# Reading antibody edits against a Dyadobacter RelE/StbE protein

The target is the mRNA interferase RelE/StbE from Dyadobacter: MKYKVSYAKRALKELSKLPSKAVGQMVKKINSLAENPYQAGVRKLTDTDEIYRARVGNYRILYEINDGELHVIIVAIGDRKDVYSR

The starting antibody Fv, with VH and VL each numbered sequentially: VH: QVQLVQSGAEVKKPGASVKVSCKGSGYTSTDYGVHWVRQAPGQRLEWIGEILTEIMLIKYNQKFKGRVTLTVDISASTAYMELSSLRSEDTAVYYCARYDFYTNLEIWGQGTLVTVSS VL: DVVMTQSPLSLPVTPGEPASISCRSSQSALELEGDTFFNWYLQKPGQSPQLLIYGASNRASGVPDRFSGSGSGTDFTLKISRVEAEDVGVYYCMQLTGNLNTFGQGTKVEIK

The two are predicted to dock like this:
């Protein structure tokens, strides 16, 4: 099943800070997650919510799975504690 | 095979606008980025901005803020650059360069000479 | 602002000999997934620019293996192991920073 992808405004803002070819790498990963959101290297962040983290280099992609949709919440560097703010 | 074809040369007066088109052919993906670059006579290459199709991100060199608009018609495989309030210093060859998100292939258009003279 | 400085600006060469062009940036290049966001371009006389090297060291499609790129951080080098007549033109480095892509001044390579 292929999930429909959507992006939070904050995620788009963070992507806009990257060089365009780096954005392409991030989009490629997100599209791969839309084909298989539970692939190896993905980590579920809570027991009760469908919120997951994937990595592309030093970047983290936080996303939520809901009713056939993959919603990108945040794209951020590493394990900074403010990753979830907003 | 893939190629980019730009619109023809333009002669403009100061204060006018110009819109340059950049049409791709032979491409199989609609997920791509387009860079716009100019080169004034005898000068280095200068980046104007870029537009990414899938997420519709647009970035401009601050030097051109407020004067440049980048758009894309995905169904026509055509990108556009519009530069307004033209000055003589804007006389240059304007290039588009396109890459898709899934390959490292980057193709440049043939260039469009824009001449701004009174 | 990012300042990109190429050296030399003019490089007369003899066919069959090696050539080397350096580029220094005022800002360290970004890395992601082993890619360094730093490119080299060649503009042959009367032609559009063409990508030679991406990610600091990767040859673009169709680029002969006599071209190689190296470097990291702020210092980058393009080498041509044996210059051929078809290699003449202006070579540009370029750094991608997210907000701005900046070209160097160019290095004109010509047969002496």
């Amino acid at each position: 099943m292929k999930y429909k992808v959507s992006y939070a405004k904050r995620a788009l803002k963070e992507l806009s800070k990257l060089p365009s070819k780096a954005v392409g790498q991030m989009v490629k990963k997100i599209n791969s997650l839309a084909e298989n959101p539970y692939q190896a290297g993905v980590r579920k962040l809570t027991d009760t919510d469908e919120i997951y983290r994937a990595r592309v280099g030093n970047y983290r992609i936080l996303y939520e799975i809901n009713d056939g949709e993959l919603h990108v919440i945040i794209v951020a560097i590493g394990d900074r504690k403010d990753v979830y703010s907003r | 095979q893939v190629q980019l074809v730009q619109s023809g040369a333009e002669v403009k007066k100061p204060g006018a606008s110009v819109k340059v088109s950049c049409k791709g052919s032979g491409y199989t993906s609609t997920d791509y980025g387009v860079h716009w670059v100019r080169q004034a006579p005898g000068q280095r290459l200068e980046w104007i901005g870029e537009i990414l199709t899938e997420i519709m991100l647009i970035k401009y060199n601050q030097k051109f803020k407020g004067r440049v608009t980048l758009t894309v018609d995905i169904s026509a495989s055509t990108a556009y650059m519009e530069l307004s309030s033209l000055r003589s210093e804007d006389t240059a060859v304007y290039y588009c360069a396109r890459y898709d998100f899934y390959t490292n292939l980057e193709i440049w258009g043939q260039g469009t000479l824009v001449t701004v003279s009174s | 602002d990012v300042v990109m400085t190429q050296s030399p600006l003019s490089l007369p060469v003899t066919p069959g000999e090696p050539a080397s062009i350096s580029c220094r940036s005022s800002q360290s290049a970004l890395e992601l997934e082993g890619d360094t966001f730093f490119n080299w371009y060649l503009q042959k006389p009367g032609q559009s620019p063409q990508l030679l090297i991406y990610g600091a060291s990767n040859r673009a499609s169709g680029v002969p293996d006599r071209f190689s790129g190296s470097g990291s951080g702020t210092d980058f080098t393009l080498k041509i192991s044996r210059v051929e007549a078809e290699d003449v033109g202006v070579y540009y480095c370029m750094q991608l920073t997210g907000n701005l892509n900046t070209f160097g001044q160019g290095t004109k390579v010509e047969i002496k």

Nothing here is measured; all structures and outcomes are computed predictions.

1. Does L to F at VL position 30 enhance binding? Prediction: yes, it does. In CDR-L1, the leucine rests against target P19 alone, whereas phenylalanine also reaches target L18, A22 and Y59. The larger ring probably covers this mostly nonpolar patch better, although nearby VL E33 loses its hydrogen bond to the target G57 backbone. This mutant becomes the baseline.

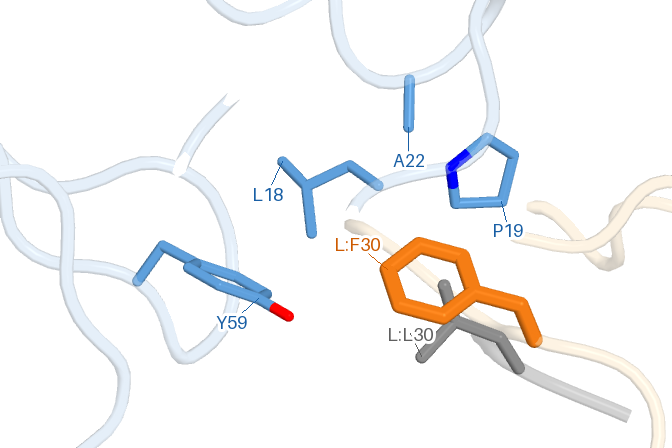
L to F at VL position 30, with the old side chain gray, the new one orange, and target L18, P19, A22 and Y59 blue. These views use one predicted model apiece and draw its polar contacts as dashes; the text counts only contacts that most of the models share.

2. Is the binder improved by L to I at VL position 96 with T to Y at VL position 97? Prediction: it appears not; binding worsens. In CDR-L3, isoleucine trades the leucine's contact with target K21 for P19. The threonine only grazes P19, and tyrosine finds no lasting partner. VL F30 also loses target L18, which may contribute. The baseline stays.

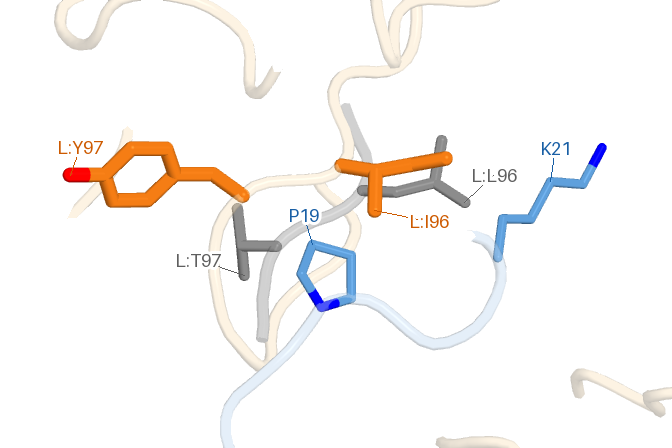
L to I at VL position 96 and T to Y at 97, with target P19 and K21.

3. Would Y to R at VH position 99 with F to D at VL position 30 make binding worse or better? Prediction: far worse. In the baseline, VH Y99 in CDR-H3 lies against target K21, and VL F30 covers the patch around target P19. The mutant cannot be placed reliably, so its contacts are unknown. Arginine beside a lysine and aspartate on a nonpolar patch are both plausible liabilities. Neither edit is kept.

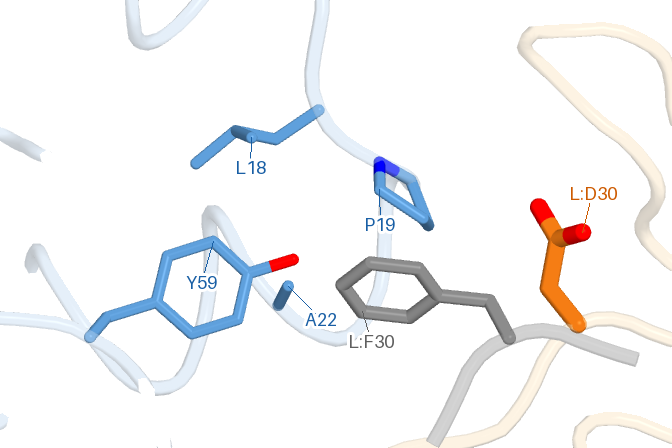
F to D at VL position 30, with target L18, P19, A22 and Y59.

4. What is the expected effect of L to F at VH position 52 with T to I at VL position 97? Prediction: greatly diminished binding. In CDR-H2, phenylalanine meets target S20 and V23 just as leucine does, and VL position 97 still only skims target P19. However, VH K59 loses its hydrogen bond to the target S16 backbone. The bulkier ring may disturb its neighbours, but the contacts do not clearly explain so large a drop. The baseline stands.

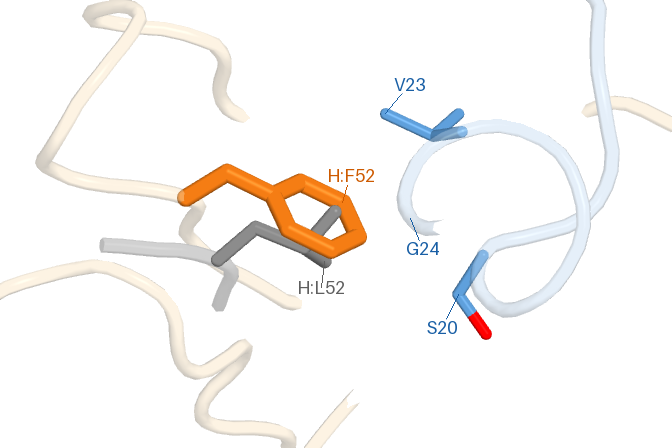
L to F at VH position 52, with target S20, V23 and G24.

5. Could K to R at VH position 59 with F to L at VL position 30 weaken the interaction? Prediction: yes, severely. Arginine keeps the lysine's hydrogen bonds to the backbone of target S16 and L18 but no longer nestles against S16. Leucine retreats to target P19 alone. Undoing the first mutant's gain probably explains part of the loss, and arginine may add to it. Both edits are dropped.

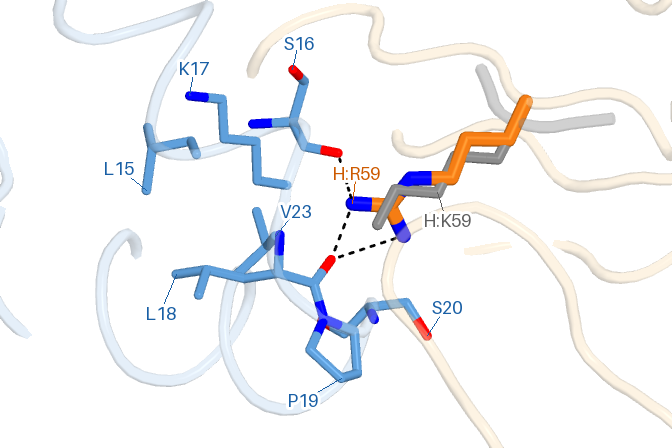
K to R at VH position 59, with target residues including S16 and L18.

6. Does L to W at VH position 57 with K to V at VH position 59 enhance binding? Prediction: no, it sharply reduces binding. In the baseline's CDR-H2, L57 touches target S16 and V23, while K59 bonds to the target backbone. No dependable arrangement emerges for the mutant. Valine's side chain cannot donate those hydrogen bonds, and tryptophan may be too large. The baseline is unchanged.

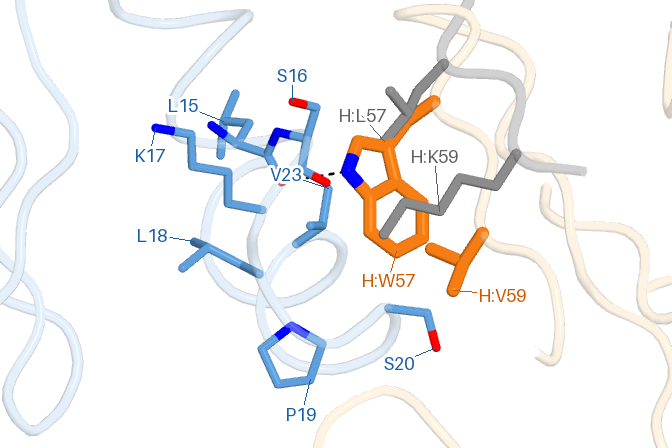
L to W at VH position 57 and K to V at 59, with target residues including S16, L18 and V23.

7. Is the binder improved by E to N at VL position 33 with F to D at VL position 37? Prediction: it appears not; binding is much worse. Before the edits, VL E33 contacts target V56, and VL F37 lies over target K21 and A22. How the mutant sits is uncertain, though losing the ring's nonpolar surface is a possible cause. Neither edit carries forward.

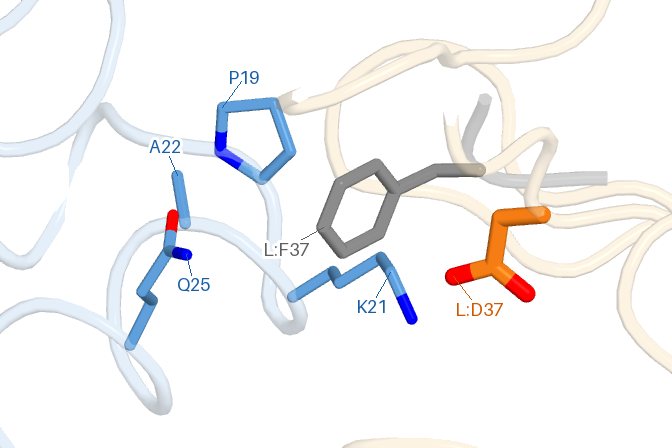
F to D at VL position 37, with target P19, K21, A22 and Q25.

8. Would Y to F at VH position 99 with G to A at VL position 98 make binding worse or better? Prediction: about the same. Phenylalanine keeps target K21 and adds S20 and G24, suggesting that the hydroxyl is dispensable. Alanine settles against target L18, which glycine only brushes. Losses elsewhere, including the salt bridge from VH E106 to target K21, may offset these gains. The baseline stays.

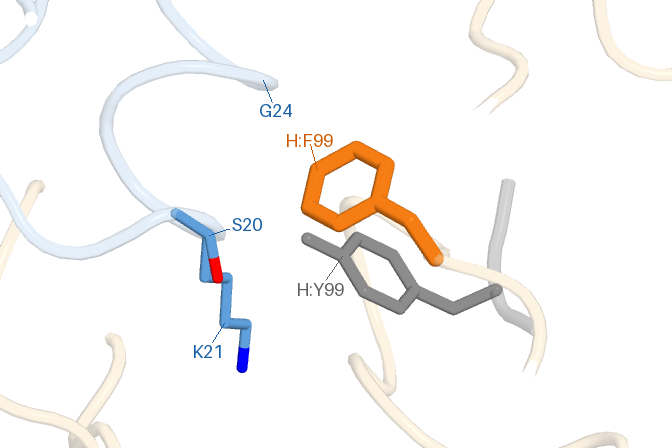
Y to F at VH position 99, with target S20, K21 and G24.

9. What is the expected effect of L to W at VL position 96 with T to V at VL position 97? Prediction: essentially none. Where leucine contacts target K21, tryptophan spreads over target K17, L18 and P19 and hydrogen-bonds to the K17 backbone. Valine has no persistent contact. Meanwhile VH K59 loses its bond to target S16, so contacts seem merely to be traded. The mutant is set aside.

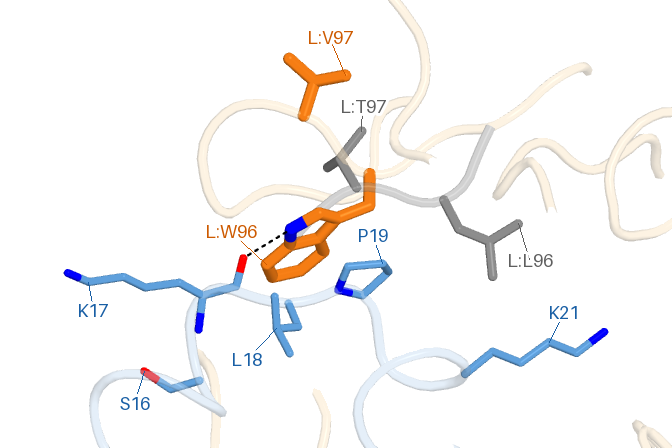
L to W at VL position 96 and T to V at 97, with target residues including K17, L18, P19 and K21.

10. Could G to L at VH position 33 with G to A at VL position 98 weaken the interaction? Prediction: unlikely; it should strengthen it. In CDR-H1, leucine reaches target S20 and K21, where glycine has no stable contact. Alanine again meets target L18. Both plausibly fill empty space. The eighth mutant's level result hints that leucine matters more, but neither edit is tested alone. Both enter the baseline.

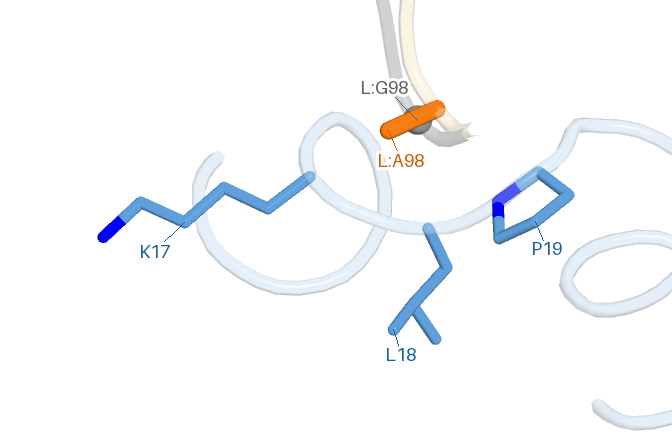
G to A at VL position 98, with target K17, L18 and P19.

11. Does K to N at VH position 59 with L to Y at VL position 32 enhance binding? Prediction: no, it greatly reduces binding. The shorter asparagine bonds to target S20 instead of the S16 and L18 backbone. Tyrosine keeps the leucine's partners, target A22, Q25, M26, V56 and Y59, but VL F30 loses A22. The missing backbone bonds, crowding in CDR-L1, or both may be responsible. The baseline holds.

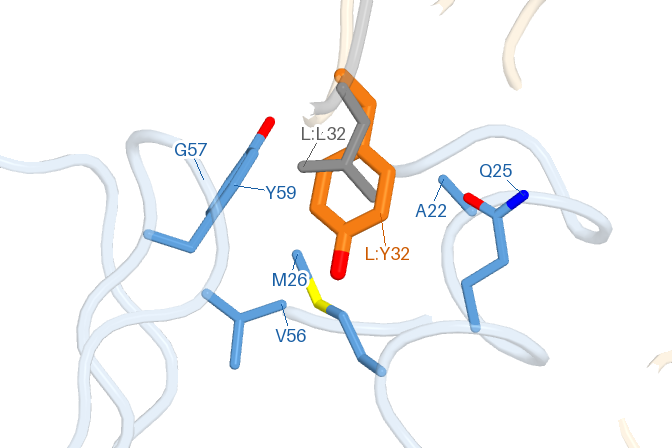
L to Y at VL position 32, with target residues including A22, Q25, M26, V56 and Y59.

12. Is the binder improved by D to L at VH position 31 with T to V at VH position 53? Prediction: it appears so. Aspartate hardly reaches target N31, whereas leucine lies against target V27 and K28, probably suiting the valine and the lysine's hydrocarbon stem. VH Y102 also regains a hydrogen bond to target N31. Neither residue at VH position 53 steadily engages the target, so any effect there is presumably indirect. Both edits join the baseline.

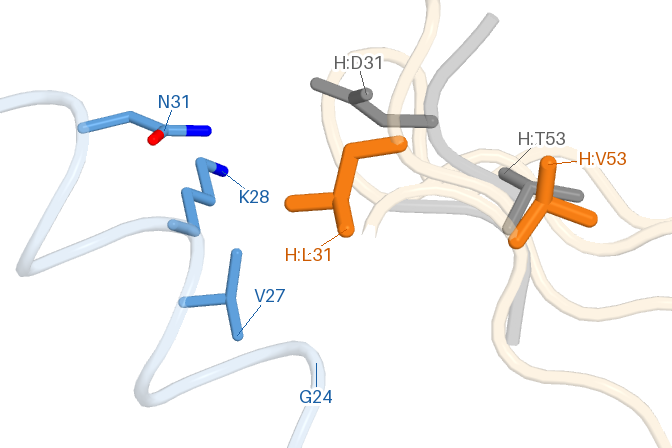
D to L at VH position 31 and T to V at 53, with target G24, V27, K28 and N31.

13. Would L to I at VH position 33 with E to D at VH position 50 make binding worse or better? Prediction: neither. Isoleucine retains target S20 and K21, and the shorter aspartate gives up packing against S20 but keeps the hydrogen bond. These conservative edits seem to preserve the chemistry that counts. The baseline remains.

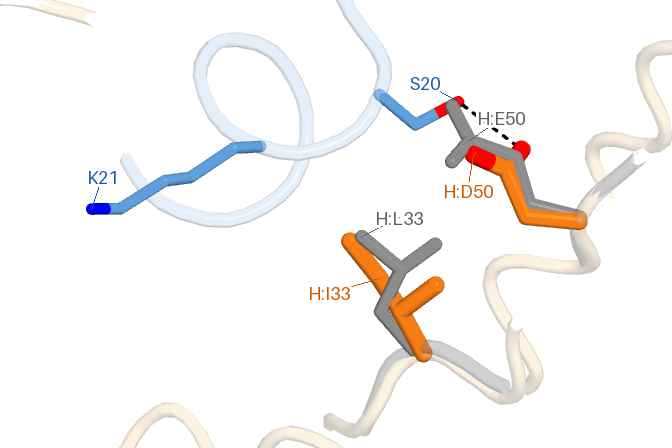
L to I at VH position 33 and E to D at 50, with target S20 and K21.

14. What is the expected effect of E to R at VH position 50 with F to Y at VL position 30? Prediction: diminished binding. Arginine still bonds to target S20, but VH K59 loses its bond to the target L18 backbone, perhaps disturbed by the added positive charge. Tyrosine keeps target P19 and A22, yet exchanges packing against L18 and Y59 for a hydrogen bond to Y59. Either edit could be costly, and neither is kept.

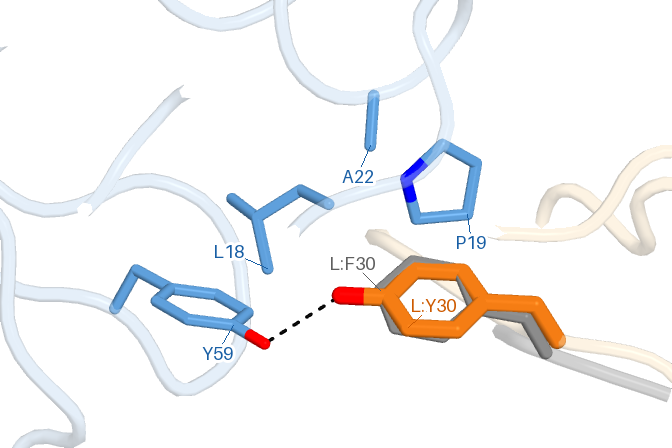
F to Y at VL position 30, with target L18, P19, A22 and Y59.

15. Could D to S at VL position 35 with F to L at VL position 37 weaken the interaction? Prediction: unlikely; it should stay similar. Serine forfeits only the aspartate's marginal contact with target Q25. Leucine loses target A22 but retains P19 and K21, suggesting that a nonpolar side chain suffices here without a ring. The baseline stays.

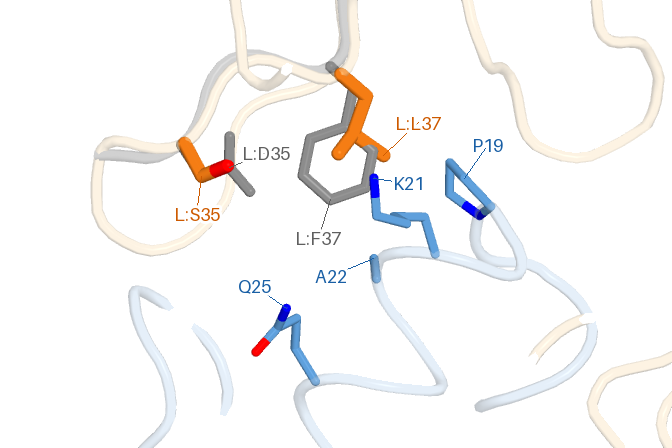
D to S at VL position 35 and F to L at 37, with target P19, K21, A22 and Q25.

The best design is the twelfth mutant, predicted to bind far better than the start. Its changed residues are VH L31, L33 and V53, and VL F30 and A98.

Its sequence: VH: QVQLVQSGAEVKKPGASVKVSCKGSGYTSTLYLVHWVRQAPGQRLEWIGEILVEIMLIKYNQKFKGRVTLTVDISASTAYMELSSLRSEDTAVYYCARYDFYTNLEIWGQGTLVTVSS VL: DVVMTQSPLSLPVTPGEPASISCRSSQSAFELEGDTFFNWYLQKPGQSPQLLIYGASNRASGVPDRFSGSGSGTDFTLKISRVEAEDVGVYYCMQLTANLNTFGQGTKVEIK

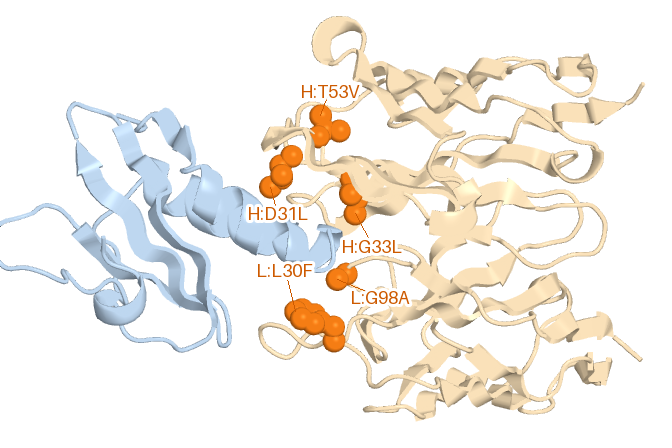
The final complex, with the target pale blue, the binder pale orange and the side chains that differ from the start as orange spheres.

Against this target, the predictions favor nonpolar coverage of its L18–P19 loop and the helix that follows. The clearest case is phenylalanine over leucine at VL position 30, the only edit tested alone. Leucines at VH positions 31 and 33 and alanine at VL position 98 add packing in favorable pairs, while VL L32 spans the target's helix and its strand residues V56 and Y59. Isoleucine at VH position 33, phenylalanine at VH position 99 and leucine at VL position 37 appear tolerated.

Among polar contacts, the predictions favor lysine at VH position 59, bonding to the backbone of target S16 and L18, and an acidic residue at VH position 50, bonding to target S20. They disfavor replacing that lysine, putting aspartate at VL position 30 or 37, putting arginine at VH position 50 or 99, and enlarging the leucines at VH positions 52 and 57 or VL position 32 into aromatics. Each of these warnings comes from paired edits, so the individual costs remain uncertain.